A loop lysine, the attachment point for the lipoyl cofactor, marks this antibody's site on glycine cleavage system H protein from Gammaproteobacteria. Nearby strands mix hydrophobic and acidic side chains. Every structure and binding outcome described here is computed rather than measured.

Target sequence: MSNIPAELKYVKSHEWIRVEDDGTVTVGVTDYAQQQLGDVVFVELPEVDTEVGDGDDIAVVESVKAASDIYAPLPGKIIAVNEALVDAPEKVNEDPYGEAWFFRMELANADDLNELLSADDYAAECE

Starting antibody Fv: VH: QVQLVQSGAEVKKPGASVKVSCKASGYTFTKYNINWMRQAPGQGLEWMGWIMPYVGIAKYADKFQGRVTFTLDTSISTAYMELSRLRSDDTAVYYCARLIRLGGYLDYWGQGTLVTVSS VL: DVVMTQSPLSLPVTLGQPASISCRSSQSLSESFLSSSLHWYLQKPGQSPQLLIYKISNRASGVPDRFSGSGSGTDFTLKISRVEAEDVGVYYCMQRLESTFTFGQGTKLEIK

Backbone model:
Amino acid sequence: MSNIPAELKYVKSHEWIRVEDDGTVTVGVTDYAQQQLGDVVFVELPEVDTEVGDGDDIAVVESVKAASDIYAPLPGKIIAVNEALVDAPEKVNEDPYGEAWFFRMELANADDLNELLSADDYAAECE
Amino acid sequence: QVQLVQSGAEVKKPGASVKVSCKASGYTFTKYNINWMRQAPGQGLEWMGWIMPYVGIAKYADKFQGRVTFTLDTSISTAYMELSRLRSDDTAVYYCARLIRLGGYLDYWGQGTLVTVSS
Amino acid sequence: DVVMTQSPLSLPVTLGQPASISCRSSQSLSESFLSSSLHWYLQKPGQSPQLLIYKISNRASGVPDRFSGSGSGTDFTLKISRVEAEDVGVYYCMQRLESTFTFGQGTKLEIK
Repeated sequence: MSNIPAELKYVKSHEWIRVEDDGTVTVGVTDYAQQQLGDVVFVELPEVDTEVGDGDDIAVVESVKAASDIYAPLPGKIIAVNEALVDAPEKVNEDPYGEAWFFRMELANADDLNELLSADDYAAECE
Repeated sequence: QVQLVQSGAEVKKPGASVKVSCKASGYTFTKYNINWMRQAPGQGLEWMGWIMPYVGIAKYADKFQGRVTFTLDTSISTAYMELSRLRSDDTAVYYCARLIRLGGYLDYWGQGTLVTVSS
Repeated sequence: DVVMTQSPLSLPVTLGQPASISCRSSQSLSESFLSSSLHWYLQKPGQSPQLLIYKISNRASGVPDRFSGSGSGTDFTLKISRVEAEDVGVYYCMQRLESTFTFGQGTKLEIK
């Protein structure tokens, strides 16, 4: 049973989304995703100012067991990346919802948040 | 300009080992994984495994587990593939290639190294 | 184990005519948790393989627009709208599933 914080939004590709007070979003991988990957050894992050479309593969998380592309949850622009995660990729396993955020973005359209899954709907995807 | 330059052809007897080198240039060696493939005469491509230069961890295809070892010398941007206990059916051209992690594809390939195993 | 099956294995084509190569995976990409994609390589006579199409439909740098890729699930296709003499060689599909890589058997394209 993985931890699925009720206050976050989710997508089927196993990214979590936190809506920040300024309307930007922070994105990372879920506890379910990190459990399936096993011990993470490498993270590749997008470049700041990259424009992304819905479902673009923009980052990578890799373990000895597996690799997964990380998808943009919604159209927008990358405004920050977690450079500390590159130096400490094991944080993906240890604190997926906190220290192991991957990137932040400005959304092209704030109404697109309505397309994201609730924690309950995402929990059904993990079964 | 990205380049992967491999060592020259080798002739070996059954039971010996071979070590093929793959020297990379034109990019940051530790940022990309290196895959190894082989191709027997008249046959298709066969994946042997990969190595992550960033952490030094390797994965081997099941067929080669126990006979192949991948190593690195990051100071000269070089990857090595060593195959032991050679058999005649190990005769092939051996290739290294650079992996682009997003999408999982091989964008640059070495020129190939012919290894001939004969008694 | 994933098996990638190409057809045809031998493809004689008249210059200027279209060509189509099929690649079928024994496992669907959508059935795997971890992302996977399908790529095409061309090995011209006497050369190393070179990237032709990546992530199903994206042409590699320098690849002419007469080459196109398509497909989803288990079924993928490479098309050449008008075959030229320089297109001769062996075409391979390749898939990554999890952390392993699998090539198709290859399709040898020849001018008849």

Numbering is sequential along each chain. Initially, the heavy-chain loops cover the target's strands around F42 and V60, while the light-chain loops reach the helix at Q36 and the loop bearing that lysine, K65.

The first variant, heavy-chain G103→K, underperforms in silico against the starting design, which serves as the reference. This CDR-H3 glycine hydrogen-bonds through its backbone to target D69. The lysine variant cannot be placed reliably, suggesting that such a close approach leaves little room for a side chain.

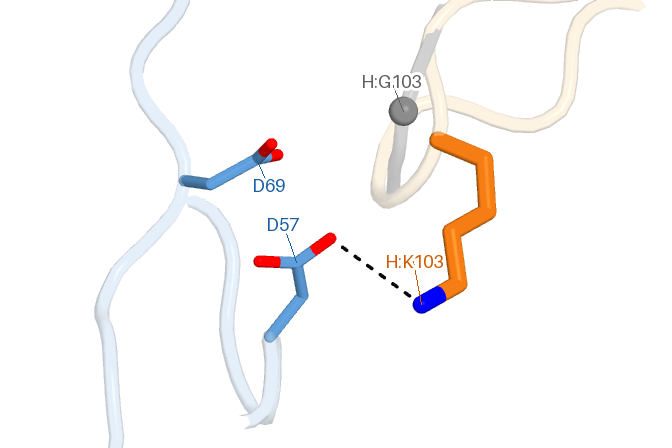
Heavy-chain G103→K, with the old residue in gray, the new in orange, and target D57 and D69 in blue. Each close-up shows one of several predicted models, with close polar atoms joined by dashes; the description keeps to bonds found in a majority of the models.

With light-chain F33→V, predicted affinity decreases. The CDR-L1 phenylalanine rests against target H14, A33 and Q36. Valine leaves the binding geometry uncertain and is probably too short to span that surface.

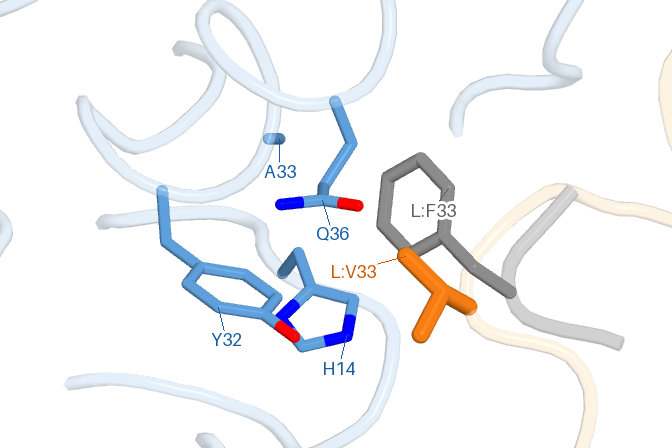
Light-chain F33→V beside target H14, Y32, A33 and Q36.

The pair heavy-chain L102→D/light-chain F33→Y is disfavored by the calculation. Heavy-chain L102 lies across target D57 through V60 and D69, so aspartate would put negative charge between two acids, while tyrosine adds a hydroxyl to the light-chain ring. No dependable arrangement emerges, and this comparison cannot apportion the loss.

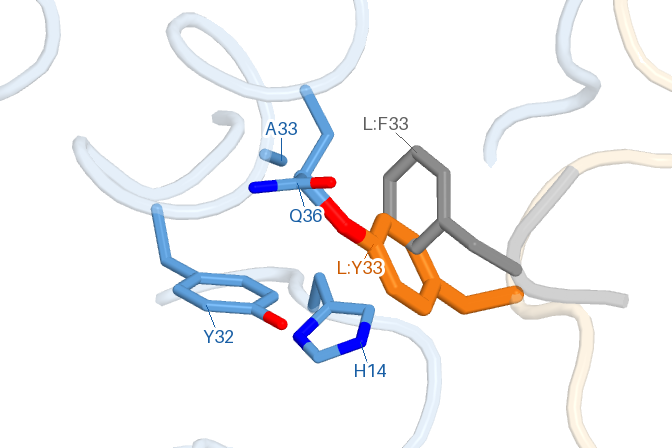
Light-chain F33→Y among target H14, Y32, A33 and Q36.

Heavy-chain Y54→K is predicted to improve binding and becomes the reference. Both side chains pack against target F42 from CDR-H2, so the contacts do not explain the gain. A positive charge may simply suit this acidic target.

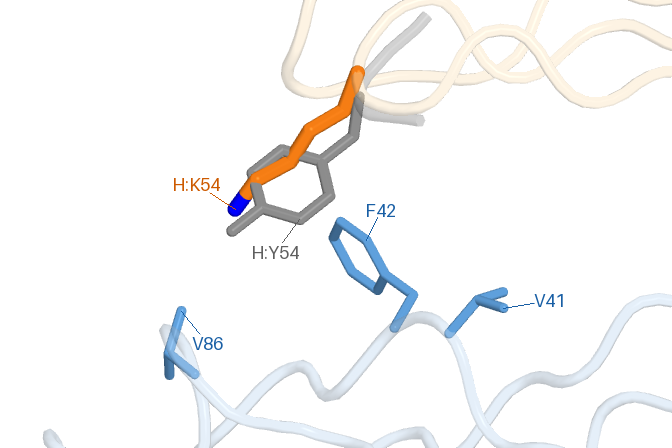
Heavy-chain Y54→K near target V41, F42 and V86.

Predicted binding is greatly reduced by heavy-chain M52→Y. Methionine fits against target V41 and E62, whereas the tyrosine variant has no well-defined placement. A rigid ring probably cannot occupy the space that a flexible chain does.

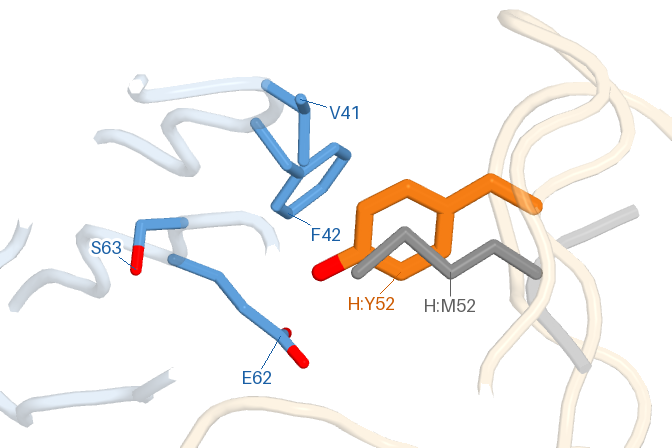
Heavy-chain M52→Y with target V41, F42, E62 and S63.

On its own, light-chain F33→Y underperforms the reference in silico, and its contacts are uncertain. Taken with the valine result, this suggests that the patch around target H14 and A33 favors a full aromatic ring without a polar tip.

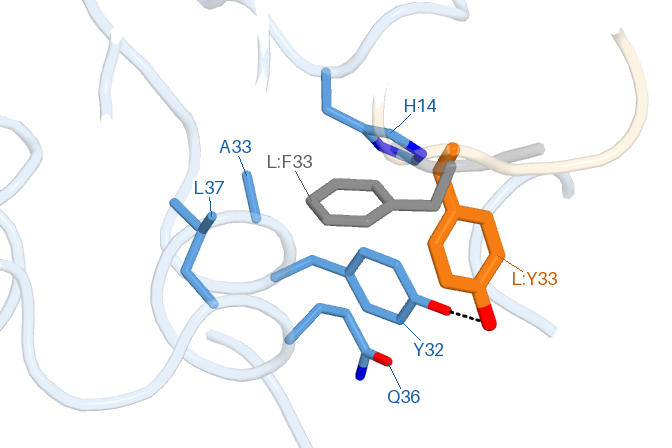
Light-chain F33→Y facing target H14, Y32, A33, Q36 and L37.

Heavy-chain K59→V is predicted to impair binding. The lysine only grazes target V64, and the valine model is too uncertain to interpret. Lost reach or positive charge may matter, but so slight a contact explains little.

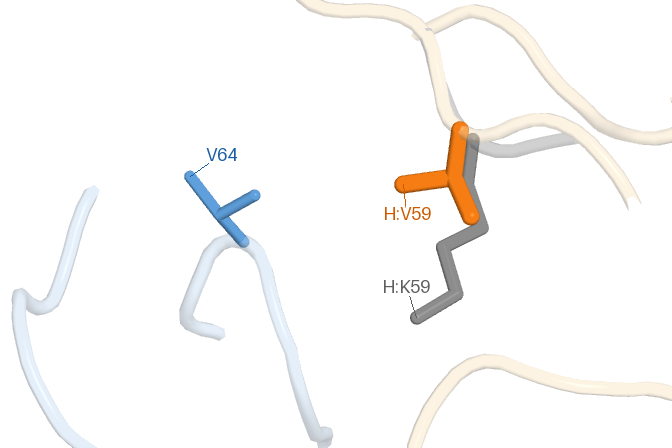
Heavy-chain K59→V next to target V64.

The calculation strongly disfavors heavy-chain L99→D. This leucine has no persistent contact with the target, yet its replacement leaves no reliable complex. The effect is presumably indirect: aspartate could disturb the shape of CDR-H3 or repel the acidic surface from a distance.

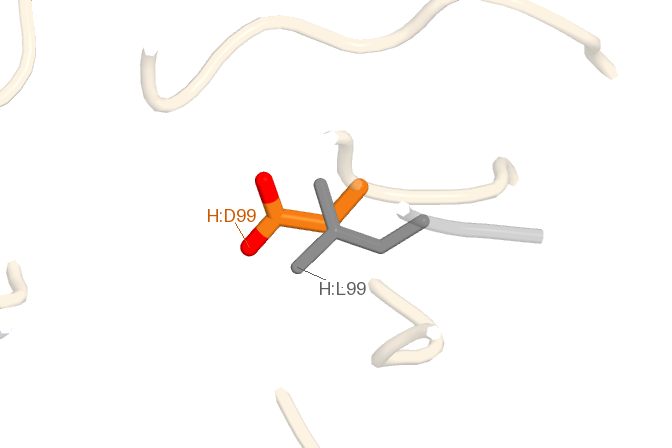
Heavy-chain L99→D, with no target residue close enough to be drawn.

For heavy-chain N33→T/I57→F, predicted affinity decreases sharply. In the reference, the CDR-H1 asparagine hydrogen-bonds to target E62 and the CDR-H2 isoleucine meets target V64. The new contacts are unresolved. Threonine may fall short of the acid, or phenylalanine may crowd the loop, but neither mutation is tested alone.

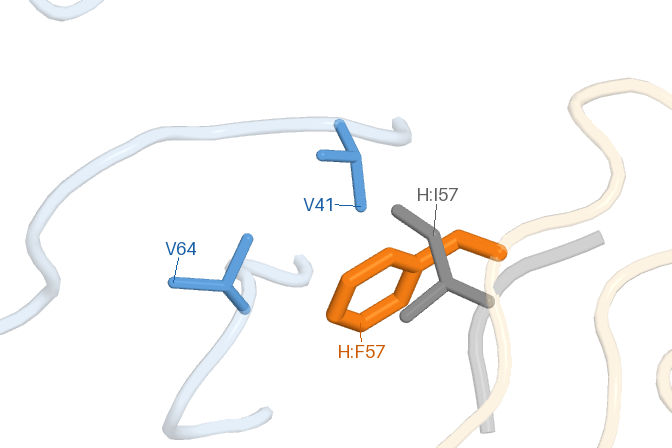
Heavy-chain I57→F beside target V41 and V64.

Light-chain S35→K leaves predicted binding essentially unchanged and is not retained. Serine hydrogen-bonds to the backbone of target D69 and touches D69 and Y71. Lysine keeps that bond and the Y71 contact, adding packing and a backbone hydrogen bond at target S13 and a salt bridge to E15. The cost of ordering and desolvating a long side chain may cancel these gains.

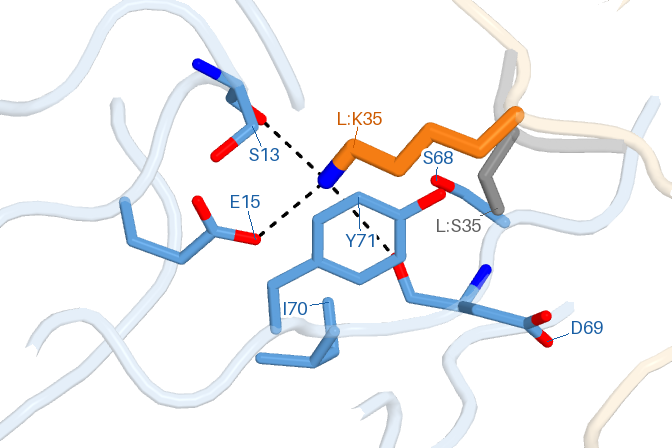
Light-chain S35→K with target S13, E15, D69 and Y71.

Heavy-chain L102→V reduces predicted binding. Leucine's broad contact with target D57 through V60 and D69 gives way to an uncertain fit. Since valine is also hydrophobic, length and shape appear to matter here.

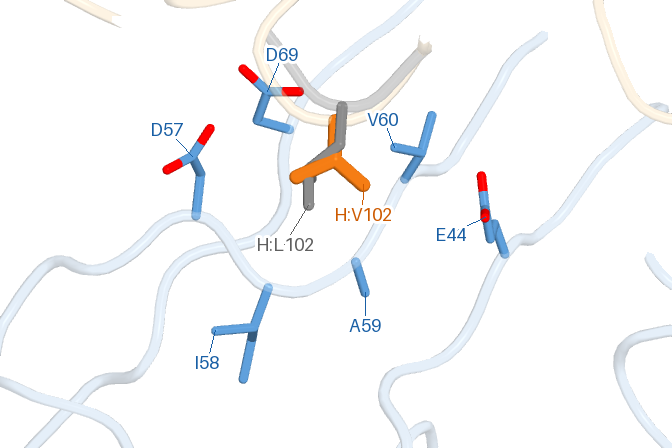
Heavy-chain L102→V against target E44, D57 through V60, and D69.

The combination heavy-chain V55→P/light-chain L34→F outperforms the reference in silico, and both mutations are carried forward. Proline, like valine, only brushes target V41. The light-chain leucine skims target L37 and A66 through S68, whereas phenylalanine packs against Q36, L37, K65 and A66. Meanwhile, heavy-chain K54 loses its contact with target F42. Fuller packing between helix and loop is a plausible cause, but proline may also stiffen CDR-H2, and the two effects cannot be separated.

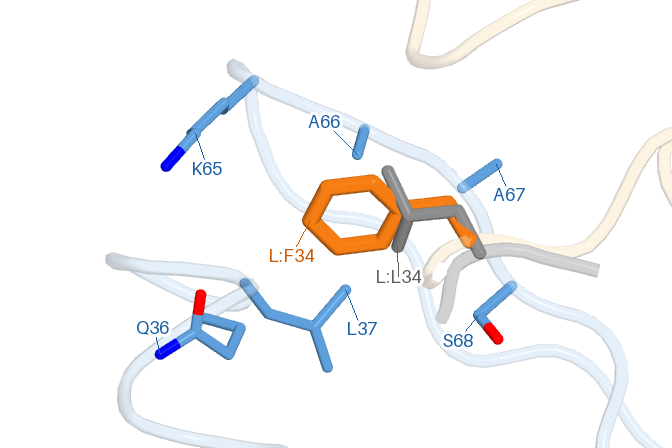
Light-chain L34→F among target Q36, L37, K65 and A66.

Predicted affinity holds about level with light-chain S35→H, so the reference keeps serine. Histidine trades packing on target S68 and D69, and the bond to the D69 backbone, for contact with S13 and Y71. Light-chain S99 also gains contact with target A66. The exchange appears roughly even.

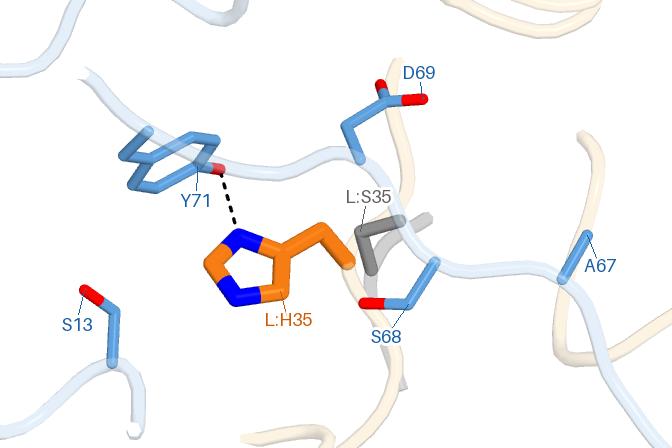
Light-chain S35→H near target S13, S68, D69 and Y71.

Heavy-chain R101→H is strongly favored by the calculation and is kept. Arginine lies against target F42 and V60 and forms a salt bridge with E62. Histidine preserves the hydrophobic contacts while packing against and hydrogen-bonding to E62. Around it, light-chain R96 gains a salt bridge to E62, heavy-chain M52 shifts from E62 to F42, and heavy-chain K59 bonds to the backbone of target V64. The compact ring may let the whole interface settle, with another arginine now pairing with the acid.

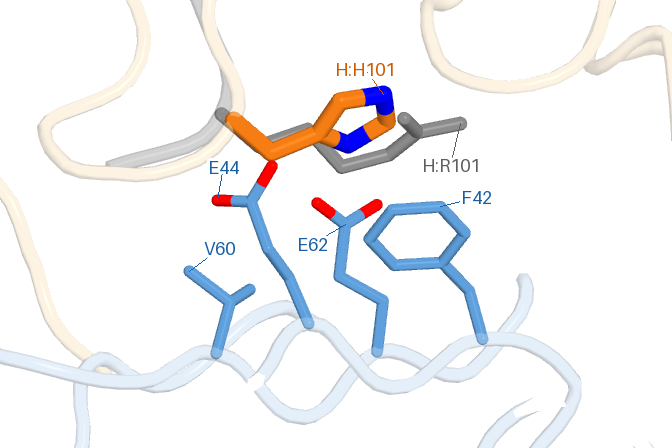
Heavy-chain R101→H with target F42, E44, V60 and E62.

The best design overall carries heavy-chain Y54→K/V55→P/R101→H and light-chain L34→F. Its predicted binding is greatly improved over the start, and its interface is modelled with confidence.

Final sequence: VH: QVQLVQSGAEVKKPGASVKVSCKASGYTFTKYNINWMRQAPGQGLEWMGWIMPKPGIAKYADKFQGRVTFTLDTSISTAYMELSRLRSDDTAVYYCARLIHLGGYLDYWGQGTLVTVSS VL: DVVMTQSPLSLPVTLGQPASISCRSSQSLSESFFSSSLHWYLQKPGQSPQLLIYKISNRASGVPDRFSGSGSGTDFTLKISRVEAEDVGVYYCMQRLESTFTFGQGTKLEIK

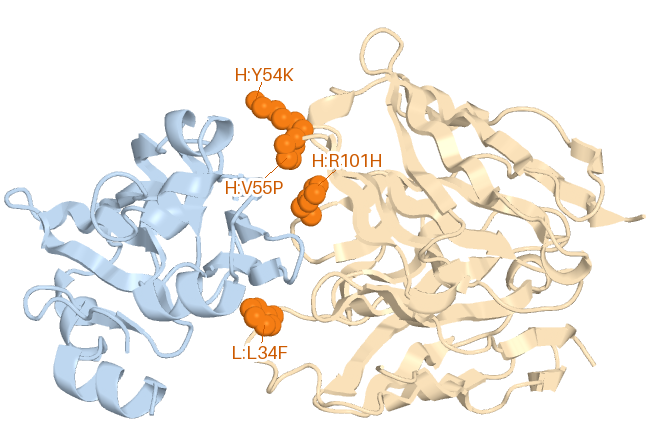
The final complex, with the target pale blue, the binder pale orange and side chains that differ from the start as orange spheres.

For this target, the predictions favor closely fitted side chains over the strands: flexible methionine at heavy-chain 52 against target V41 and F42, histidine at heavy-chain 101 against F42, V60 and E62, and leucine at heavy-chain 102 along D57 through V60. Heavy-chain G103 supplies a backbone bond to target D69, and heavy-chain I57 covers target V41 and V64. Phenylalanines at light-chain 33 and 34 cover the helix, although the latter is assessed only together with heavy-chain P55.

Positive charges complement the acids in the final model: light-chain R96 pairs with target E62 and D69, light-chain K55 with D57, and heavy-chain K54 with D87. Heavy-chain K59 and light-chain S99 hold the backbone of the lysine loop, while light-chain 35 accepts serine, lysine or histidine about equally. The calculations disfavor valine at heavy-chain 59 or 102, valine or tyrosine at light-chain 33, added bulk at heavy-chain 52 or 103, and aspartate at heavy-chain 99.